Engineer: The target is a bacterial protein tyrosine phosphatase.

Target sequence: MKKVLILCTGNSCRSQMADGWLNHLTSSDEVEVYSAGTHPEKVNPYAIKVMRKYGIDISENTSNNVLEYKDVNFDYVITVCDSAKELCPVFPSSNVLHESFPDPAKARGKEEELIKIYSKVCKSLKIYIEQFVKKYLS

Starting minibinder sequence: SEEEKYREEKEEESGDLMVKLYDSLDEMEEAIKKGDIKRAKIVKKKIERLIKEFEKFMKTVREEELKKAKKIFRKFMKKFEKIVKKIQ

Here is the predicted structure of the unmutated complex.
């Protein structure tokens, strides 16, 4: 059983979409997926909508504080935003990986434009998580 | 390429149906929360028609795409069945 933690600041967009992808691409018998942030927020509605296009429903996911998991021994910790890098020392025995993704929540505009922006980030996370699974979990 | 175009078209068609399915499931769940069982049953019938559309879609795709579609459809059906039990 491998334990993977995905970190971002709010645990509302990027880490939630990555959480959804990793769960989708792995078996719960082999991989336990966690996600958290330093300032947890609600799961972002646009992240939910975009993931549903892939048949992945993250609407019931919780946004969690990273300190909830301080006593868990993770095999991998993945930070998906630059500010989450500072959290790596909380998990000293974990393999720490980092890949920065744009924050789609900074975008402004019409709903259609926002959906395109969230979709682009979602697709980038898919590609990264696919590569992670192939390299580290296969 | 024609292969990539086929995959993109089937992914888009699948995604459009899955969004409709989950949006309708949200609508049904909201109706149940409000105690509007009559509305919940109307939405249930809408979902059942969308399910038939997705099943028809699955008959049009090749084995690789079918495997992916079955996986996401089975997950949706589990959630739908749980919500249907709330009104029986």
């Amino acid at each position: 059983m491998k334990k993977v933690l995905i970190l971002c600041t709010g645990n509302s967009c990027r880490s939630q979409m990555a959480d959804g992808w990793l769960n989708h691409l792995t078996s719960s018998d082999e991989v336990e997926v966690y996600s958290a942030g330093t300032h947890p927020e609600k799961v972002n509605p646009y992240a939910i909508k975009v993931m549903r296009k892939y048949g992945i429903d993250i609407s019931e996911n919780t946004s969690n504080n990273v300190l909830e998991y301080k006593d868990v021994n993770f095999d991998y910790v993945i930070t998906v935003c630059d500010s989450a890098k500072e959290l790596c020392p909380v998990f000293p025995s974990s393999n720490v990986l980092h890949e920065s993704f744009p924050d789609p929540a900074k975008a402004r505009g019409k709903e259609e434009e926002l959906i395109k922006i969230y979709s682009k980030v979602c697709k980038s996370l898919k590609i990264y998580i696919e590569q992670f699974v192939k390299k580290y979990l296969s | 390429s024609e292969e990539e175009k086929y995959r993109e078209e089937k992914e888009e068609e699948s995604g459009d149906l899955m969004v409709k399915l989950y949006d309708s499931l949200d609508e049904m769940e909201e109706a149940i929360k409000k105690g509007d069982i009559k509305r919940a049953k109307i939405v249930k019938k809408k979902i059942e028609r969308l399910i038939k559309e997705f099943e028809k879609f699955m008959k049009t795709v090749r084995e690789e795409e079918l495997k992916k579609a079955k996986k996401i459809f089975r997950k949706f059906m589990k959630k739908f069945e749980k919500i249907v039990k709330k009104i029986q």

Analyst: Every structure and binding outcome here comes from computation, with no experimental measurement behind it.

Engineer: What does Ile83→Ala do, in the binder's third helix?

Analyst: Predicted binding is essentially unchanged, so the starting design remains the incumbent. Neither isoleucine nor alanine makes lasting contact with the target, which probably explains why the side chain can be trimmed.

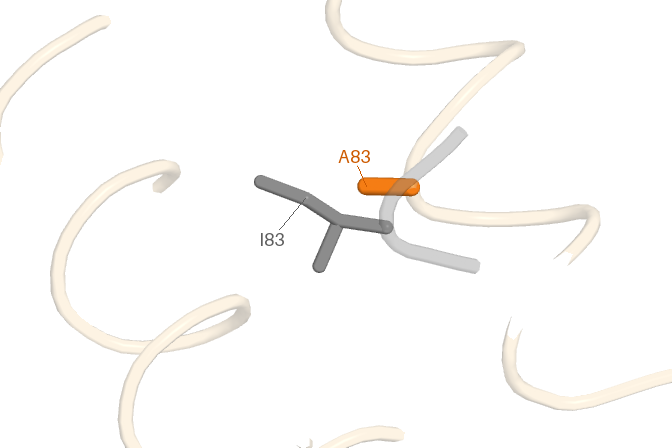
Ile83→Ala is shown with the old side chain gray and the new one orange; target residues, blue in close-ups, are too distant to appear here. Each close-up shows one of several predicted models, with close polar atoms joined by dashes; the text goes by what most predictions agree on, which may be fewer bonds.

Engineer: And Tyr22→Trp, in the first helix?

Analyst: This mutant is far less likely to bind, by the model. Tyr22 rests against the target's Arg52 and Asp57, whereas with tryptophan the binder cannot be placed reliably. The larger ring may not fit there, though that is an inference.

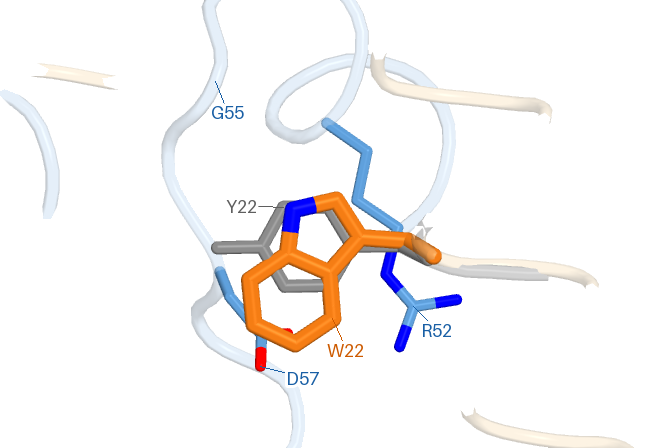
Tyr22→Trp is overlaid on the incumbent's pose, beside target Arg52, Gly55 and Asp57.

Engineer: How does Ile72→Val fare in the third helix?

Analyst: The predicted stability of the complex hardly moves, and Ile72 stays. Both side chains lie against the target's Gly55. Valine is a carbon smaller but still branched and nonpolar, which seems sufficient.

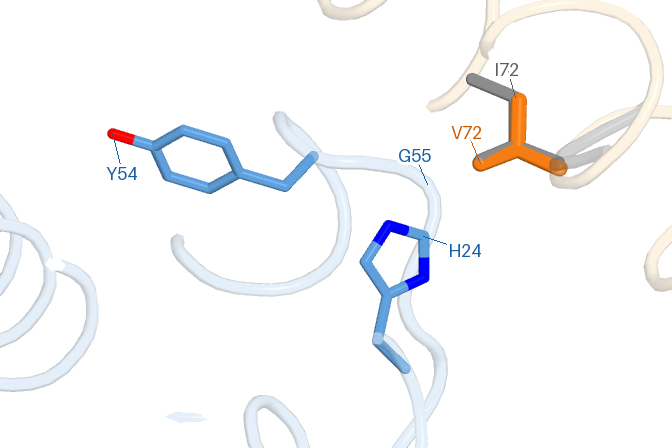
Ile72→Val appears with target His24, Tyr54 and Gly55.

Engineer: What about Asp26→Leu, in the first helix?

Analyst: It is predicted to weaken binding greatly. Asp26 forms a salt bridge with the target's Arg52, and the mutant has no dependable bound arrangement. Leucine has a similar shape but no charge, suggesting that the charge matters.

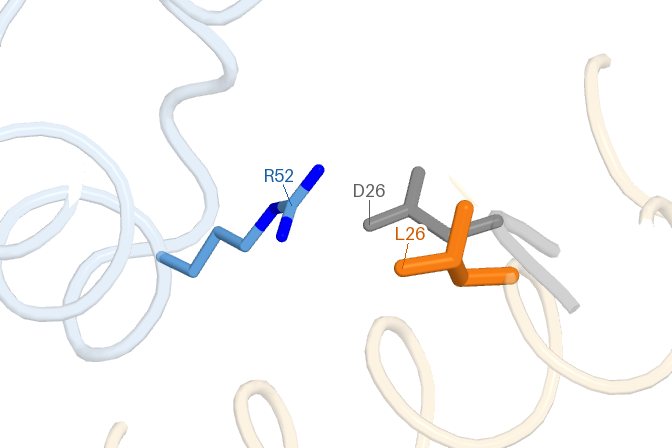
Asp26→Leu is drawn with target Arg52.

Engineer: And Asp26→Trp at the same position?

Analyst: That is predicted to destabilize the complex severely. Tryptophan cannot replace the salt bridge to target Arg52, and the binder's placement is again uncertain. Bulk may add to the harm, but lost charge is what it shares with leucine.

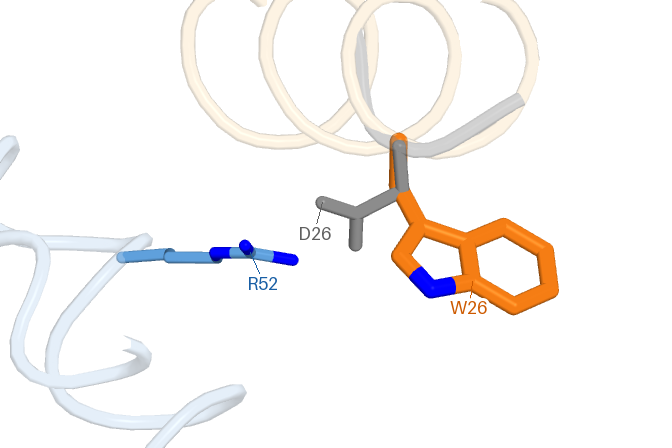
Asp26→Trp is superimposed on the incumbent's pose, with target Arg52.

Engineer: Further along the first helix, what comes of Glu29→Lys?

Analyst: It is predicted to strengthen binding greatly, and this mutant becomes the incumbent. Glu29 puts a negative charge near the target's equally negative Glu60, while lysine forms a salt bridge with it. The gain probably comes from turning a repulsion into an attraction.

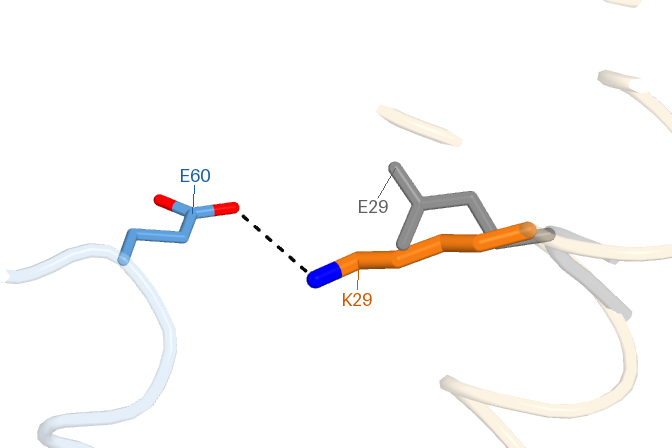
Glu29→Lys is shown with target Glu60.

Engineer: How does Met18→Leu, also in the first helix, compare with that incumbent?

Analyst: By the model, it is much less likely to bind. Leucine sits against target Gly55 as methionine does, but elsewhere the binder's Lys71 loses its packing against target His24. Perhaps replacing a flexible chain with a branched one shifts how the binder sits. Met18 stays.

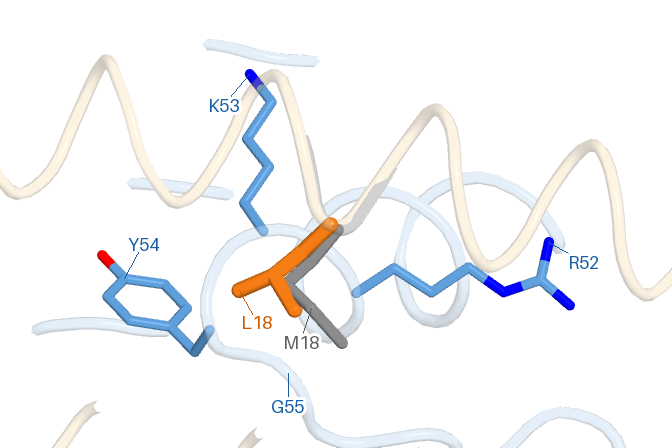
Met18→Leu appears with target Arg52, Lys53, Tyr54 and Gly55.

Engineer: What does Lys68→Glu do in the third helix?

Analyst: The edit is predicted to stabilize the complex, and it joins Lys29 in the incumbent. Lys68 has no persistent partner on the target, but glutamate hydrogen-bonds to the target's His24. A carboxylate can accept a hydrogen bond from the histidine ring, a plausible source of the gain.

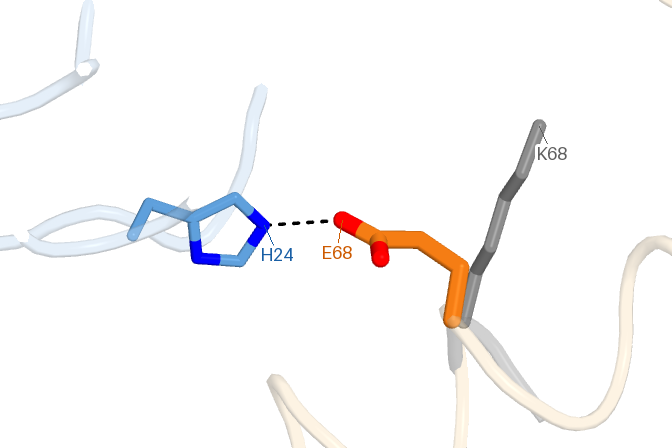
Lys68→Glu is drawn with target His24.

Engineer: Back in the first helix, what about Asp23→Leu?

Analyst: It is predicted to weaken binding and is set aside. Asp23 has a salt bridge to target Arg52, which leucine only grazes. Such faint nonpolar contact seems a poor substitute for paired charges.

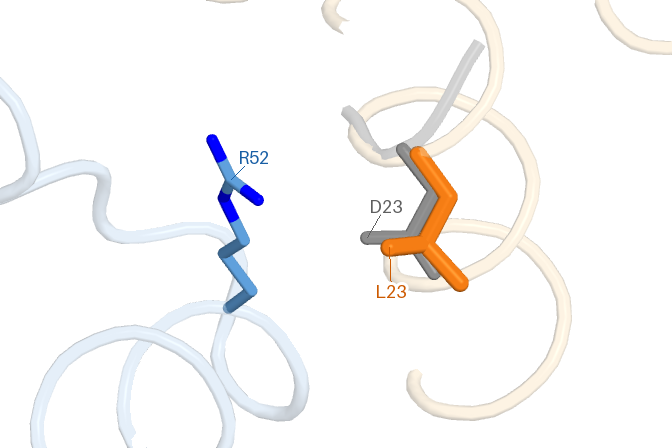
Asp23→Leu is shown beside target Arg52.

Engineer: And Asp26→His, a turn along?

Analyst: This one is predicted to destabilize the complex greatly. The salt bridge to target Arg52 dwindles to a glancing contact, and new packing of binder Tyr22 against target Gly55 does not make up for it. Histidine is polar but mostly neutral, so, like leucine and tryptophan, it points to a need for negative charge here.

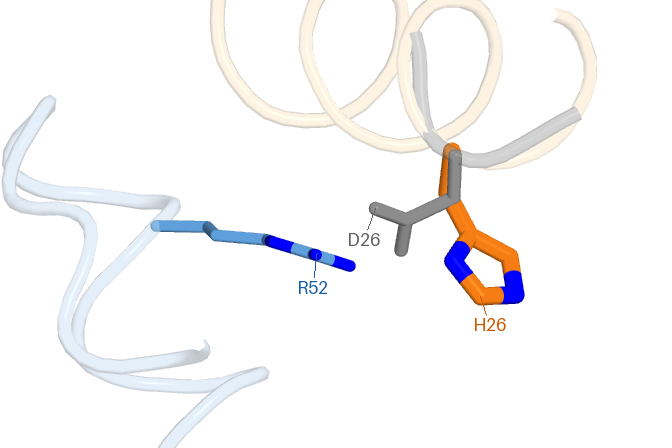
Asp26→His appears with target Arg52.

Engineer: What happens with Ile72→Ser in the third helix?

Analyst: The model makes it far less likely to bind. Isoleucine covers target Gly55, whereas serine only brushes that residue and neighbouring Tyr54. Glycine has no side chain to reach toward the binder, and serine is probably too small and polar to fill the space.

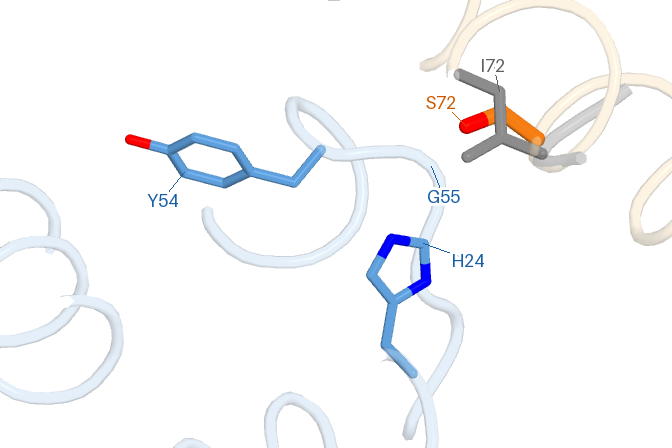
Ile72→Ser is drawn with target His24, Tyr54 and Gly55.

Engineer: And Ile72→Tyr?

Analyst: It is predicted to weaken binding sharply. Tyrosine keeps the contact with target Gly55, adds packing against His24 and Tyr54, and hydrogen-bonds to the Tyr54 backbone. Those contacts do not explain the loss, although fitting in the large ring might carry a cost.

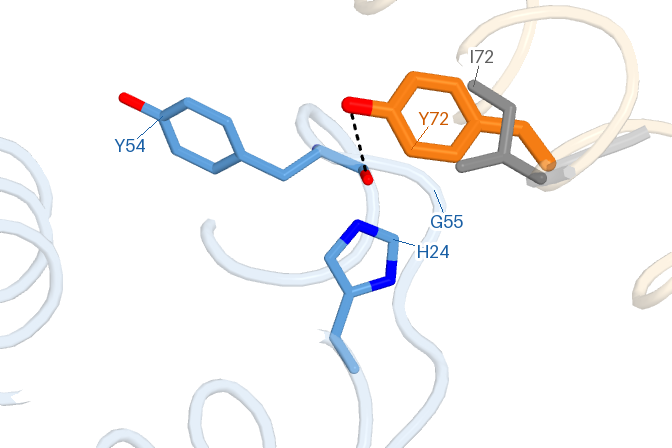
Ile72→Tyr is shown with target His24, Tyr54 and Gly55.

Engineer: How does Asp23→Glu fare in the first helix?

Analyst: This mutant is more likely to bind, by the model, and becomes the incumbent, retaining Lys29 and Glu68. The salt bridge moves from the target's Arg52 to its Lys49. Glutamate keeps the charge that leucine lacks and reaches further than aspartate. That may help by engaging a fresh partner while binder Asp26 still holds target Arg52.

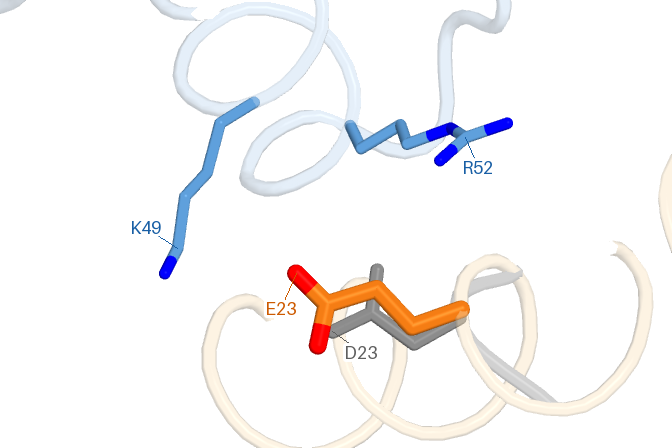
Asp23→Glu appears with target Lys49 and Arg52.

Engineer: What about Gly15→Ile, earlier in that helix?

Analyst: It is predicted to destabilize the complex severely. Gly15 just skims the target's Lys53, and with isoleucine no trustworthy docking emerges. Glycine may be useful simply because it leaves room for the target to approach.

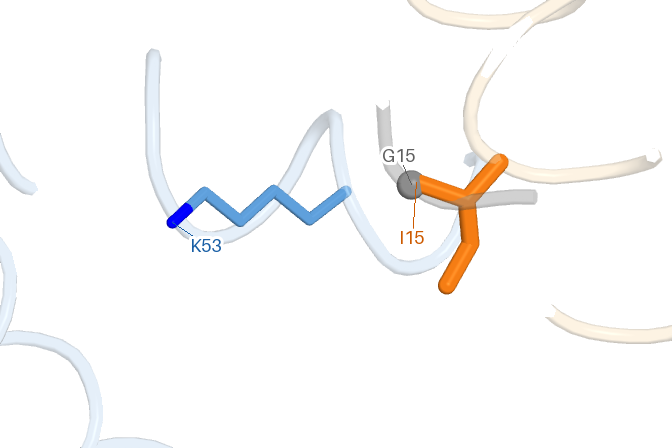
Gly15→Ile is drawn beside target Lys53.

Engineer: And Lys75→Glu in the third helix?

Analyst: By the model, it is about as likely to bind as the incumbent, which keeps Lys75. That lysine hydrogen-bonds to target His24 in the incumbent, while glutamate has no consistent target contact. The bond appears dispensable, possibly because the binder's Glu68 and Lys71 also engage the histidine.

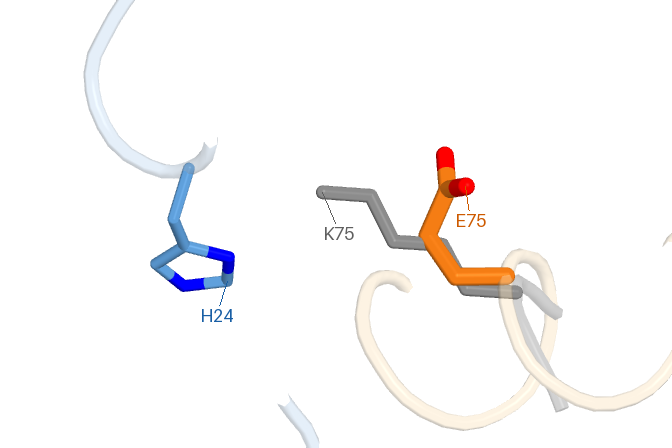
Lys75→Glu is shown with target His24.

Engineer: What does Val19→Phe do in the first helix?

Analyst: The edit is predicted to weaken binding by a wide margin. Valine nestles against the target's Lys49, Arg52 and Lys53. Phenylalanine keeps the lysine contacts but loses Arg52, and the salt bridge from binder Glu23 to target Lys49 also disappears. The ring probably crowds these long side chains out of position.

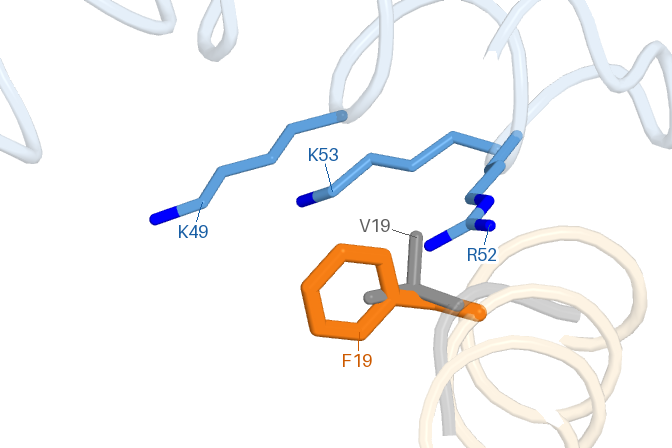
Val19→Phe appears with target Lys49, Arg52 and Lys53.

Engineer: And Ile32→Val, later in the same helix?

Analyst: Predicted binding stays about level, so Ile32 remains. Neither residue is in sustained contact with the target, and such a small trim presumably leaves the interface undisturbed.

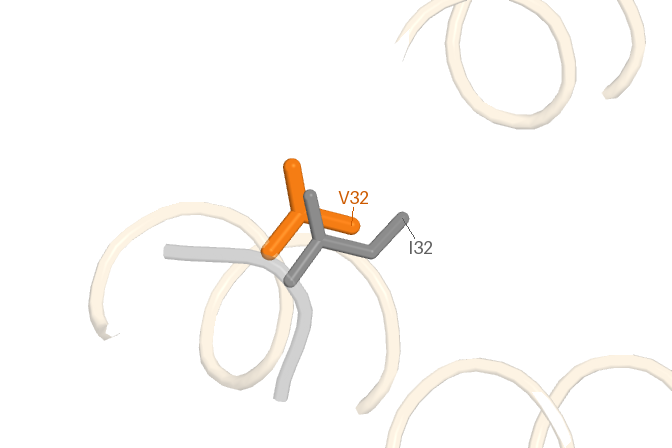
Ile32→Val is shown with no target residue near enough to draw.

Engineer: What comes of Ile72→Glu in the third helix?

Analyst: It is much less likely to bind, according to the model. Glutamate still lies against target Gly55 and also meets Tyr54, so lost contact is not the explanation. Partly burying a charge without a partner may be the cost. Taken with valine, serine and tyrosine, this suggests a need for a nonpolar side chain of moderate size.

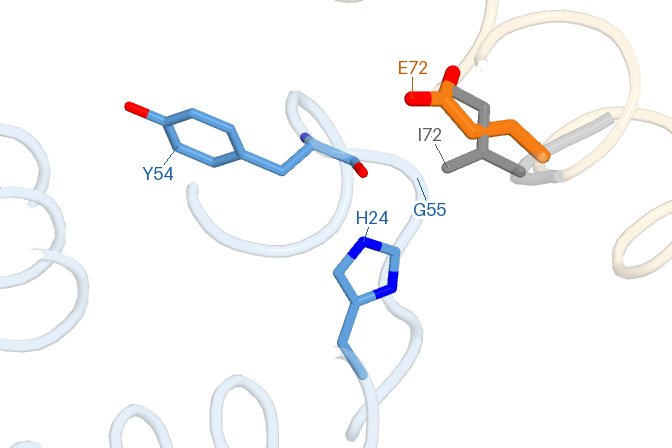
Ile72→Glu is drawn with target His24, Tyr54 and Gly55.

Engineer: Which design is best overall?

Analyst: The incumbent carrying Asp23→Glu + Glu29→Lys + Lys68→Glu. By the model it is far more likely to bind than the start, and its interface is predicted with confidence.

Final sequence: SEEEKYREEKEEESGDLMVKLYESLDEMKEAIKKGDIKRAKIVKKKIERLIKEFEKFMKTVREEELKEAKKIFRKFMKKFEKIVKKIQ

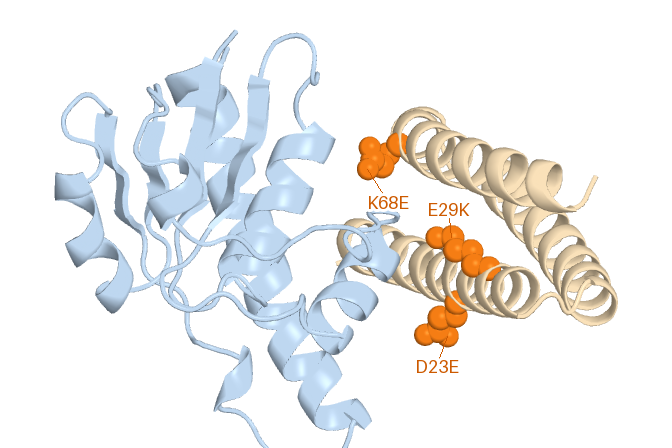
The whole final complex is shown with the target pale blue, the binder pale orange, and the side chains from Asp23→Glu + Glu29→Lys + Lys68→Glu as orange spheres.

Engineer: What does this target want from a binder?

Analyst: The predictions favor charges matched to their local partners. On the binder's first helix, that means Glu23 for target Lys49, Asp26 for target Arg52, and Lys29 for target Glu60. On the third helix, Glu68 hydrogen-bonds to target His24, Lys71 holds that histidine's backbone, and Lys79 pairs with target Asp57, although no mutant tests those last lysines.

They also favor closely fitted packing around the target's Arg52 and Gly55. The binder supplies it with flexible Met18, compact Val19, aromatic Tyr22, and isoleucine or valine at position 72, with Gly15 apparently leaving clearance. Binder positions 32, 75 and 83 tolerate the edits tried.

The predictions argue against removing the binder's negative charge at 23 or 26, placing an acid at 29, adding bulk at 15, 19 or 22, and using leucine at 18. At 72, they disfavor small polar, charged or large aromatic side chains, even those that touch more of the target.